Mutations in a nanobody designed against a bacterial DUF433 domain-containing protein

The target is a bacterial DUF433 domain-containing protein: MSDRNIITIEPDKRAGKPCIRQMRITVYDVLAWLAAGMSHAEIVDDFPELTETDIRACLEFAADRNIL

The starting nanobody, numbered sequentially along its chain, is: QVQLQESGGGLVQAGGSLRLSCTTSGFTSDDYTISWFRQAPGEEREFVGAIQLAIGRIDYADSVEGRFTISRDNAKNTFYLQMNSLKTEDTAVYYCARSGPVVPRTPRLPLYDVWGQGTQVTVSS

Computed backbone of the complex, before any changes:
Amino acid sequence: MSDRNIITIEPDKRAGKPCIRQMRITVYDVLAWLAAGMSHAEIVDDFPELTETDIRACLEFAADRNIL
Amino acid sequence: QVQLQESGGGLVQAGGSLRLSCTTSGFTSDDYTISWFRQAPGEEREFVGAIQLAIGRIDYADSVEGRFTISRDNAKNTFYLQMNSLKTEDTAVYYCARSGPVVPRTPRLPLYDVWGQGTQVTVSS
Repeated sequence: MSDRNIITIEPDKRAGKPCIRQMRITVYDVLAWLAAGMSHAEIVDDFPELTETDIRACLEFAADRNIL
Repeated sequence: QVQLQESGGGLVQAGGSLRLSCTTSGFTSDDYTISWFRQAPGEEREFVGAIQLAIGRIDYADSVEGRFTISRDNAKNTFYLQMNSLKTEDTAVYYCARSGPVVPRTPRLPLYDVWGQGTQVTVSS
């Protein structure tokens, strides 16, 4: 399961928010784009350094934080 | 209260230059992006460019790339749109807008939560 290694947390990057790999794009950035109605394909077209796996890792991270 | 205010619009001849300012006030976080949009009469708002400080990226629409430059004055919380080689089709009301810290190059309007009042730019032939 390599998608557990996709999300990183570093205290000096984006104020410690969870980021994708070594990038400065956070989980919350991706969630905001999805909430604004962007498809995965549209996101990857605009940020070609991102993959479908990266987007799914953001969703999985968010889903794990909401476990009751 | 978070506010944006544009200034520097006016009348200029084609081929001329103009610099717009977007002054920020009431911001409690610096985790945001400032974007420039424009709207000609009877048309939808059109993306012009964005300065995305969080990722070190500045984006421009194809129609203005090479002619327009976005910059920031850190000391004054002011963002600039330098417009060179102006054309009559650049005539529009120009807006600055705030969004979350990273936005796609093809931005969606719901991503933007604060808008300025707009400043008119008119380019005469």

All structures and effects on binding are computed rather than measured, and may be mistaken.

The first nanobody mutant, D31→E in CDR1 with T106→M in CDR3, is predicted to be tolerated. E31 loses the salt bridges that D31 forms with target R14 and K17, while M106 packs against target D46 in place of a backbone hydrogen bond. Those salt bridges therefore seem dispensable. With nothing gained, the starting design remains the current lead.

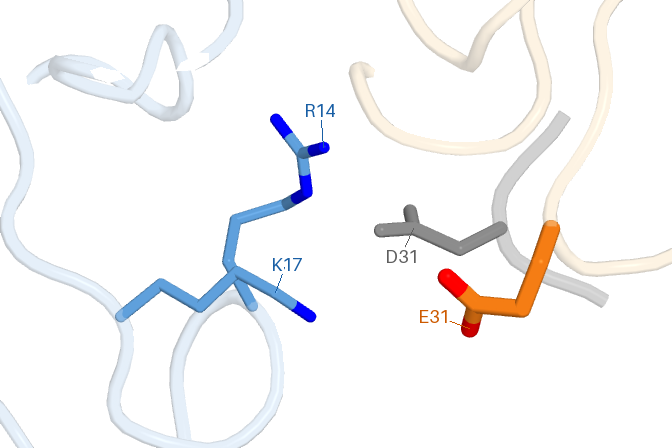
D31→E beside target R14 and K17, with the old side chain gray, the new one orange and target residues blue. Each close-up shows one of several predicted models, with close polar atoms joined by dashes; only those that persist from model to model count as bonds in the text.

The CDR2 pair A54→I and I55→T is predicted to be damaging. In the current lead, A54 rests against target R14 and makes a backbone hydrogen bond to target R24, which binder I55 also contacts. The mutant cannot be placed reliably on the target, so its contacts offer no explanation.

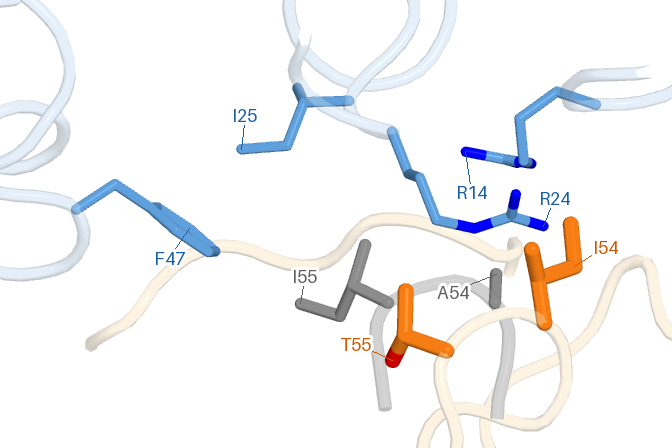
A54→I and I55→T overlaid on the earlier design's pose, with target R14, R24, I25 and F47.

Combining R57→H in CDR2 with P104→N in CDR3 is predicted to be damaging. The original R57 lies against target F47, and P104 against target W33, M38 and D46. The mutant's binding mode is uncertain, although trading a rigid proline for a polar amide could plausibly disturb both loop shape and nonpolar packing.

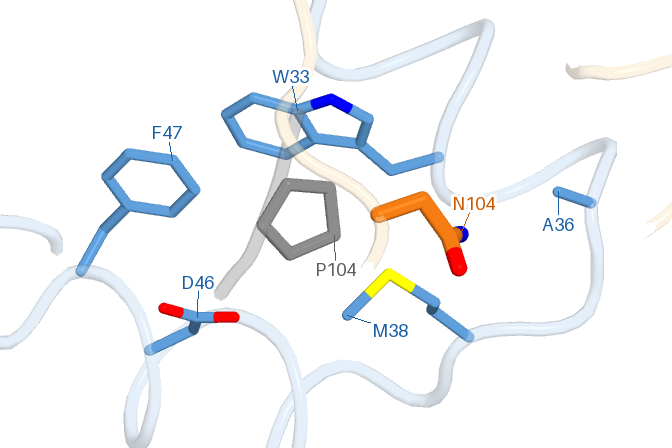
P104→N overlaid on the earlier design's pose, with target W33, M38 and D46.

For P104→L with R108→N, both in CDR3, the predicted effect is damaging. Besides the proline, this removes an arginine that contacts target M38 and forms a salt bridge with target E42. No dependable arrangement of the complex emerges, and neither mutation can be blamed alone.

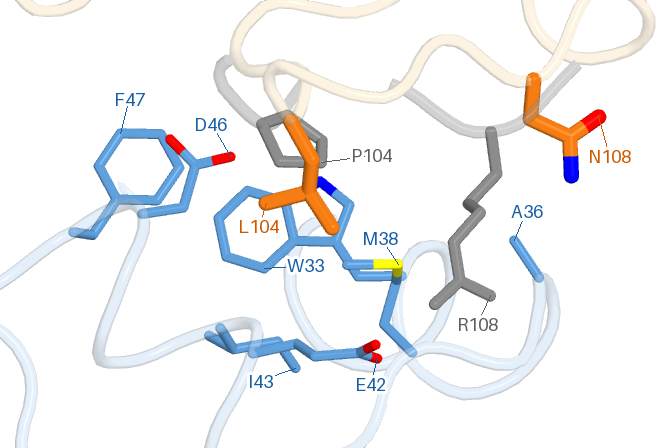
P104→L and R108→N near target W33, M38, E42 and D46.

The adjacent CDR3 mutations G100→P and P101→I are predicted to be strongly advantageous. G100 has no stable target contact, whereas P100 grazes target R14, and position 101 switches its packing from target R14 to D29. Binder V102 gains a backbone hydrogen bond to target D29 and binder D31 packs against target R14, although binder P104 and L111 lose contact with target W33. Moving the proline may set the loop in a better-fitting shape, but the individual contributions are unresolved. This mutant becomes the current lead.

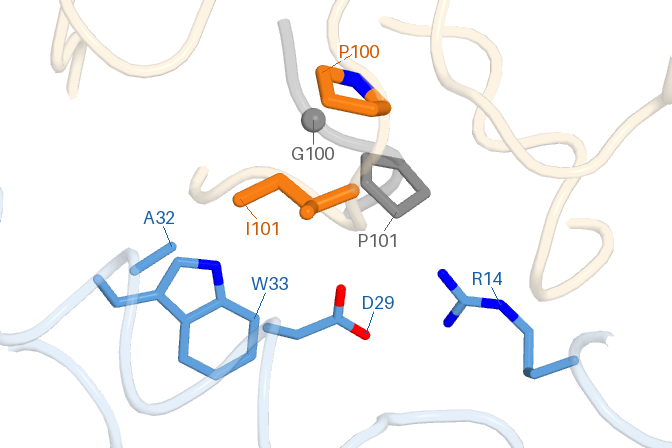
G100→P and P101→I near target R14, D29, A32 and W33.

Introducing A54→Y and P104→W is predicted to be severely damaging. Y54 preserves the alanine's contacts with target R14 and R24. W104 keeps target D46 but exchanges target M38 for F47, and binder L111 loses target A32. The large indole may displace CDR3, though a cost from the tyrosine cannot be excluded.

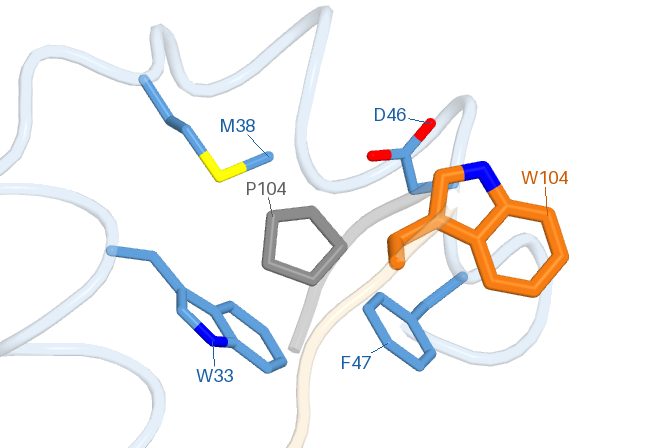
P104→W near target W33, M38, D46 and F47.

The mutant carrying I55→L and, in CDR3, L111→V is predicted to be damaging. L55 still lies against target R24, but V111 scarcely reaches A32 and A36, the target helix residues that L111 covers. Binder R57 also loses target F47, while binder I101 gains target A32. Valine is probably too short to fill the space over these small alanines.

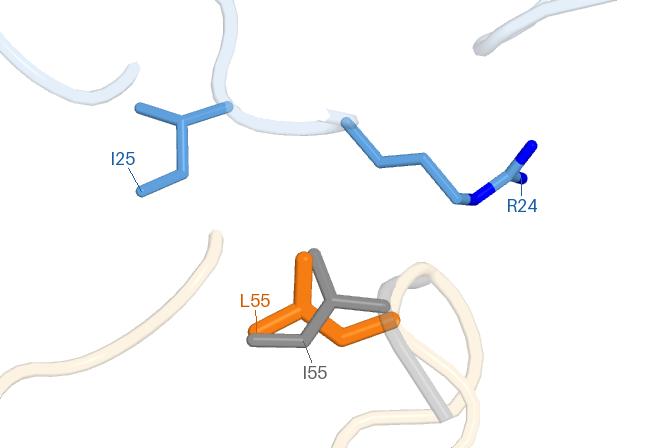
I55→L beside target R24 and I25.

Together, T106→N and R108→I are predicted to be tolerated. Position 106 only brushes target D46 with either side chain. I108 retains packing against target A36 and M38 but gives up the salt bridge to target E42, while binder R57 and R105 gain polar contacts with target D46. The lost bridge may be minor, or offset by these gains. The current lead is unchanged.

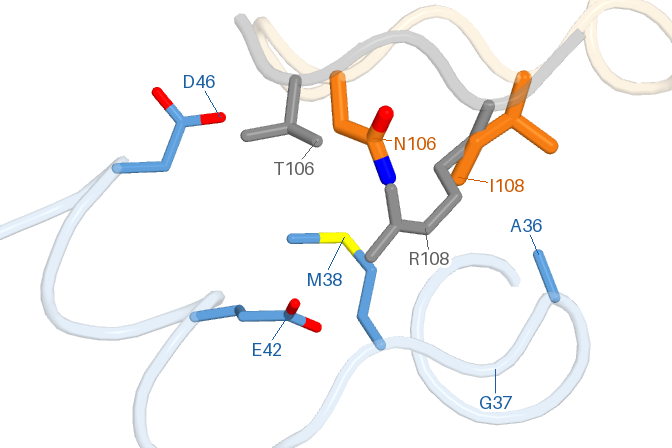
T106→N and R108→I near target A36, M38, E42 and D46.

Pairing I55→N with R108→L is predicted to be damaging. N55 still contacts target R24, and L108 keeps target A36 and M38 without the E42 bridge. New packing of binder P104 against target W33 and F47 does not rescue the mutant. Because a similar change at 108 was tolerated, the polar asparagine is the likelier cause, perhaps as a poorer partner for the aliphatic stem of target R24.

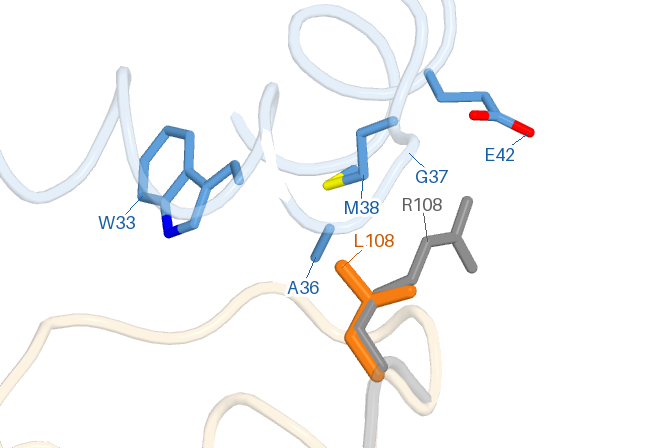
R108→L near target W33, A36, M38 and E42.

With R57→N and T106→R, the prediction is that the change is tolerated. N57 gives up the arginine's packing against target F47 and its salt bridge to target E49, while position 106 stays marginal to target D46. Binder I101 gains target A32, and binder R105 hydrogen-bonds to the backbone of target D45. R57 appears replaceable despite its contacts, but neither mutation is kept.

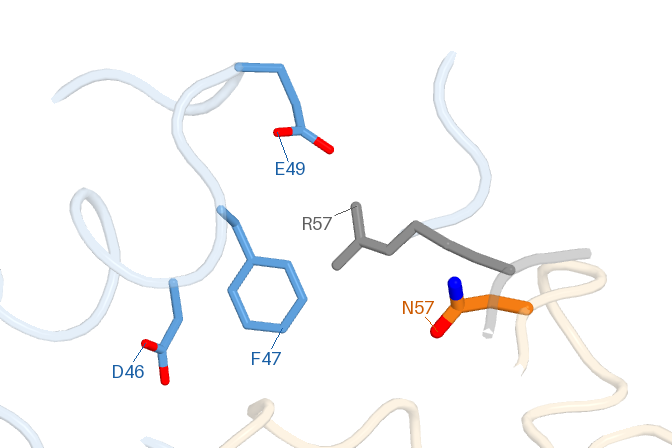
R57→N near target D46, F47 and E49.

The combination of I34→M in CDR1 and L111→F is predicted to be advantageous. Position 34 has no persistent target contact before or after. F111 covers target A32 and A36 and also reaches W33, suggesting that an aromatic ring suits this nonpolar helix face. Binder D31 shifts its salt bridge from target R14 to R24, binder R57 and R105 gain bridges to target D46, and binder R108 loses its bridge to target E42. Both mutations enter the current lead.

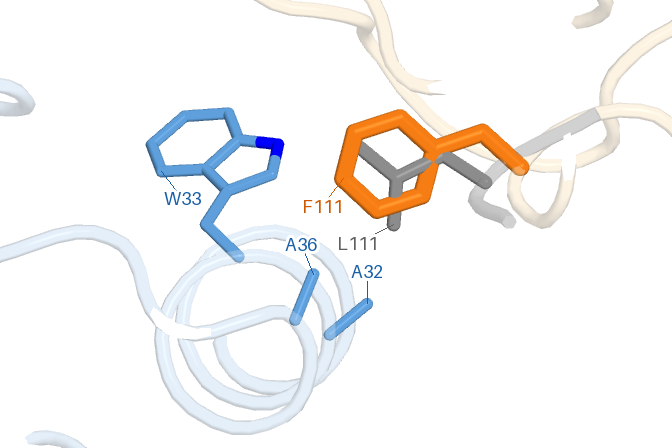
L111→F beside target A32, W33 and A36.

In CDR3, P100→Y with V102→R is predicted to be severely damaging. Y100 only skims target R14, K17 and D29. R102 keeps the backbone hydrogen bonds to target D29 and W33 but loses the valine's packing against both, lying instead against target I25 and F47. A long, charged side chain probably fits this partly aromatic site poorly, and removing the proline may also loosen the loop.

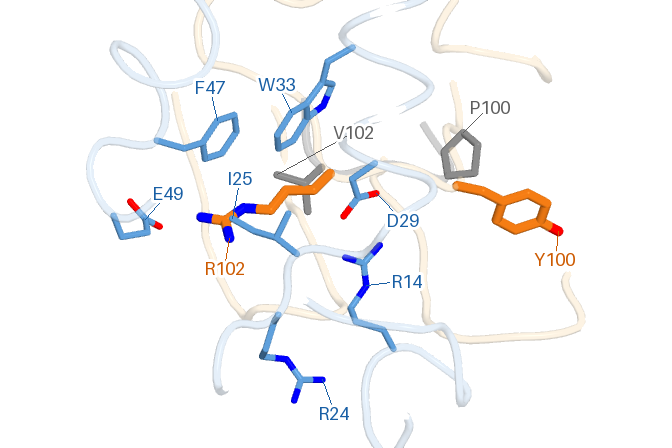
P100→Y and V102→R near target R14, I25, D29, W33 and F47.

The A54→I and R108→K mutations are predicted to be tolerated, and are not carried forward. I54 maintains the contacts with target R14 and R24, although binder I55 loses its packing on the latter. K108 merely grazes target A36, whose backbone R108 hydrogen-bonds. This tolerance points to I55→T as the likelier problem in the earlier pairing with A54→I, though the background differs.

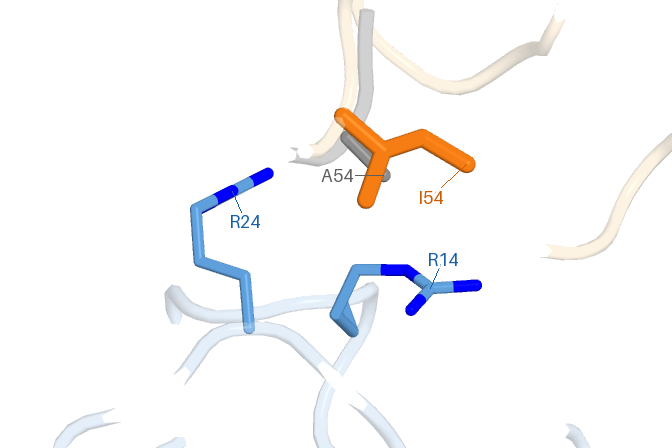
A54→I beside target R14 and R24.

For I55→D with V102→W, the predicted effect is severely damaging. D55 hardly reaches target R24, despite their opposite charges. W102 keeps its backbone hydrogen bonds and spreads onto target R24 and I25, but no longer packs against target W33. Binder A54 and R57 lose packing against target R14 and F47, respectively. The indole may crowd CDR2, compounding the loss of nonpolar contact at 55.

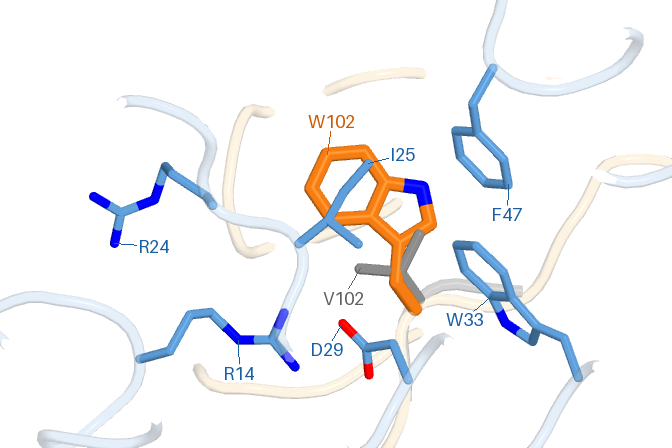
V102→W among target R24, I25, D29, W33 and F47.

Within CDR2, I55→V plus R57→T is predicted to be tolerated. V55 packs against target R24 as isoleucine does, consistent with a nonpolar, β-branched side chain being sufficient. T57 loses the arginine's contacts with target D46 and F47, again suggesting that they contribute little. The current lead is retained.

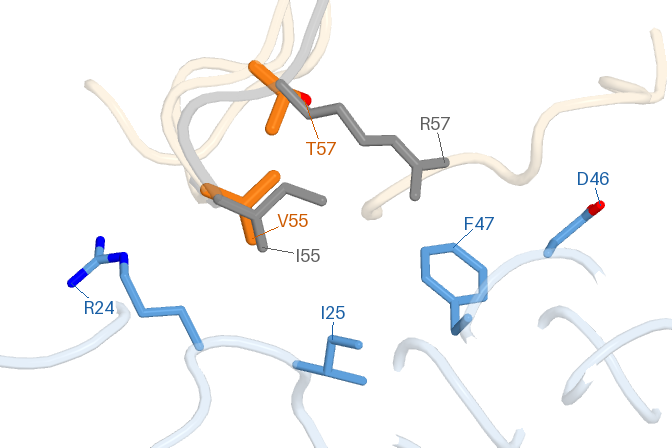
I55→V and R57→T near target R24, I25, D46 and F47.

The mutant with I55→T and R108→L is predicted to be damaging. T55 still meets target R24, and L108 packs against target A36 instead of hydrogen-bonding to its backbone. Threonine resembles the tolerated valine in shape, so its hydroxyl may be the liability, although a cost from L108 is not ruled out.

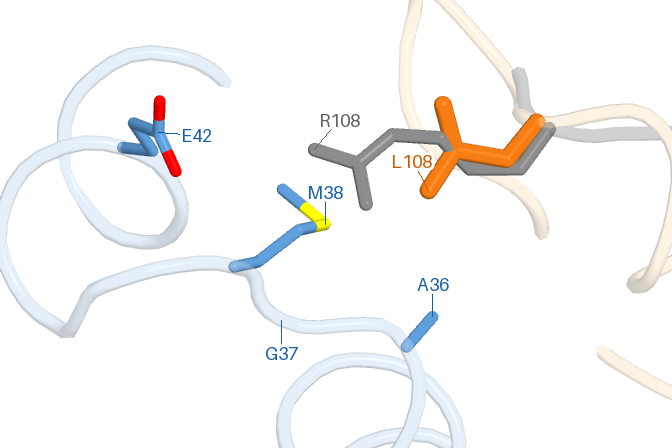
R108→L near target A36, G37, M38 and E42.

Making V102→L alongside P104→S is predicted to be damaging. L102 retains the backbone hydrogen bonds and packing against target D29, but trades its packing against target W33 and F47 for I25. S104 keeps target M38 and adds D46. Even a modestly larger residue at 102 seems to fit the aromatic pair less well, and serine may make the loop more flexible.

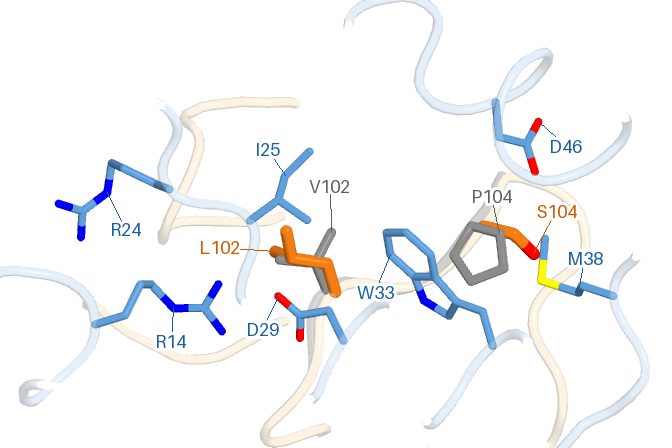
V102→L and P104→S near target I25, D29, W33, M38 and D46.

When I55→E accompanies the reversion F111→L, the result is predicted to be damaging. E55 stops packing against target R24 and sits near target E49, where the like charges probably repel. L111 holds target A32 and A36 but loses W33. Either change could account for the decline.

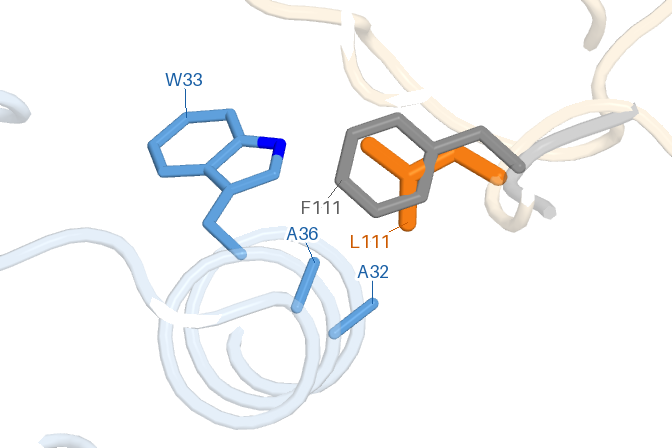
F111→L beside target A32, W33 and A36.

Coupling I101→D with F111→L is predicted to be damaging. I101 packs against target D29 and A32, whereas D101 loses that packing and places a carboxylate near target D29. Here L111 still contacts target A32, W33 and A36, so repulsion at 101 is a plausible cause, though the smaller residue at 111 may contribute.

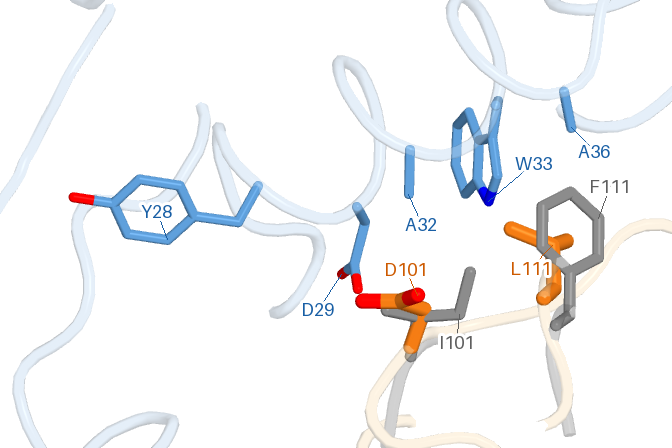
I101→D and F111→L near target Y28, D29, A32, W33 and A36.

The best design overall carries I34→M, G100→P, P101→I and L111→F, a set predicted to be strongly advantageous relative to the start. Its confidently modelled complex has this nanobody sequence: QVQLQESGGGLVQAGGSLRLSCTTSGFTSDDYTMSWFRQAPGEEREFVGAIQLAIGRIDYADSVEGRFTISRDNAKNTFYLQMNSLKTEDTAVYYCARSPIVVPRTPRLPFYDVWGQGTQVTVSS

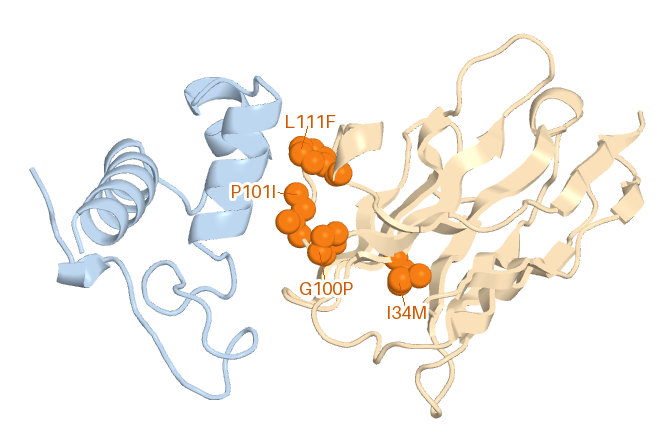
The whole final complex, with the target pale blue, the binder pale orange and side chains that differ from the start as orange spheres.

Against this target, the predictions favor a CDR3 that lays well-fitted nonpolar side chains along the target helix bearing D29, A32, W33 and A36. Binder V102 appears central, making backbone hydrogen bonds to target D29 and W33 while packing against both and target F47. The binder pair P100 and I101 is favored just before it, as is an aromatic ring at 111, whose benefit is not fully separated from that of M34. Binder P104, against target M38, seems worth keeping, since every mutant replacing it fares worse, although each carries a second mutation.

Outside CDR3, the predictions favor isoleucine or valine at binder position 55, beside target R24. Binder positions 31, 54, 57, 106 and 108 accept at least some substitutions, and the salt bridges made from 31, 57 and 108 appear expendable. The changes to avoid are polar or acidic residues at 55, an acid at 101 next to target D29, side chains larger than valine at 102, and smaller aliphatic replacements for the phenylalanine at 111.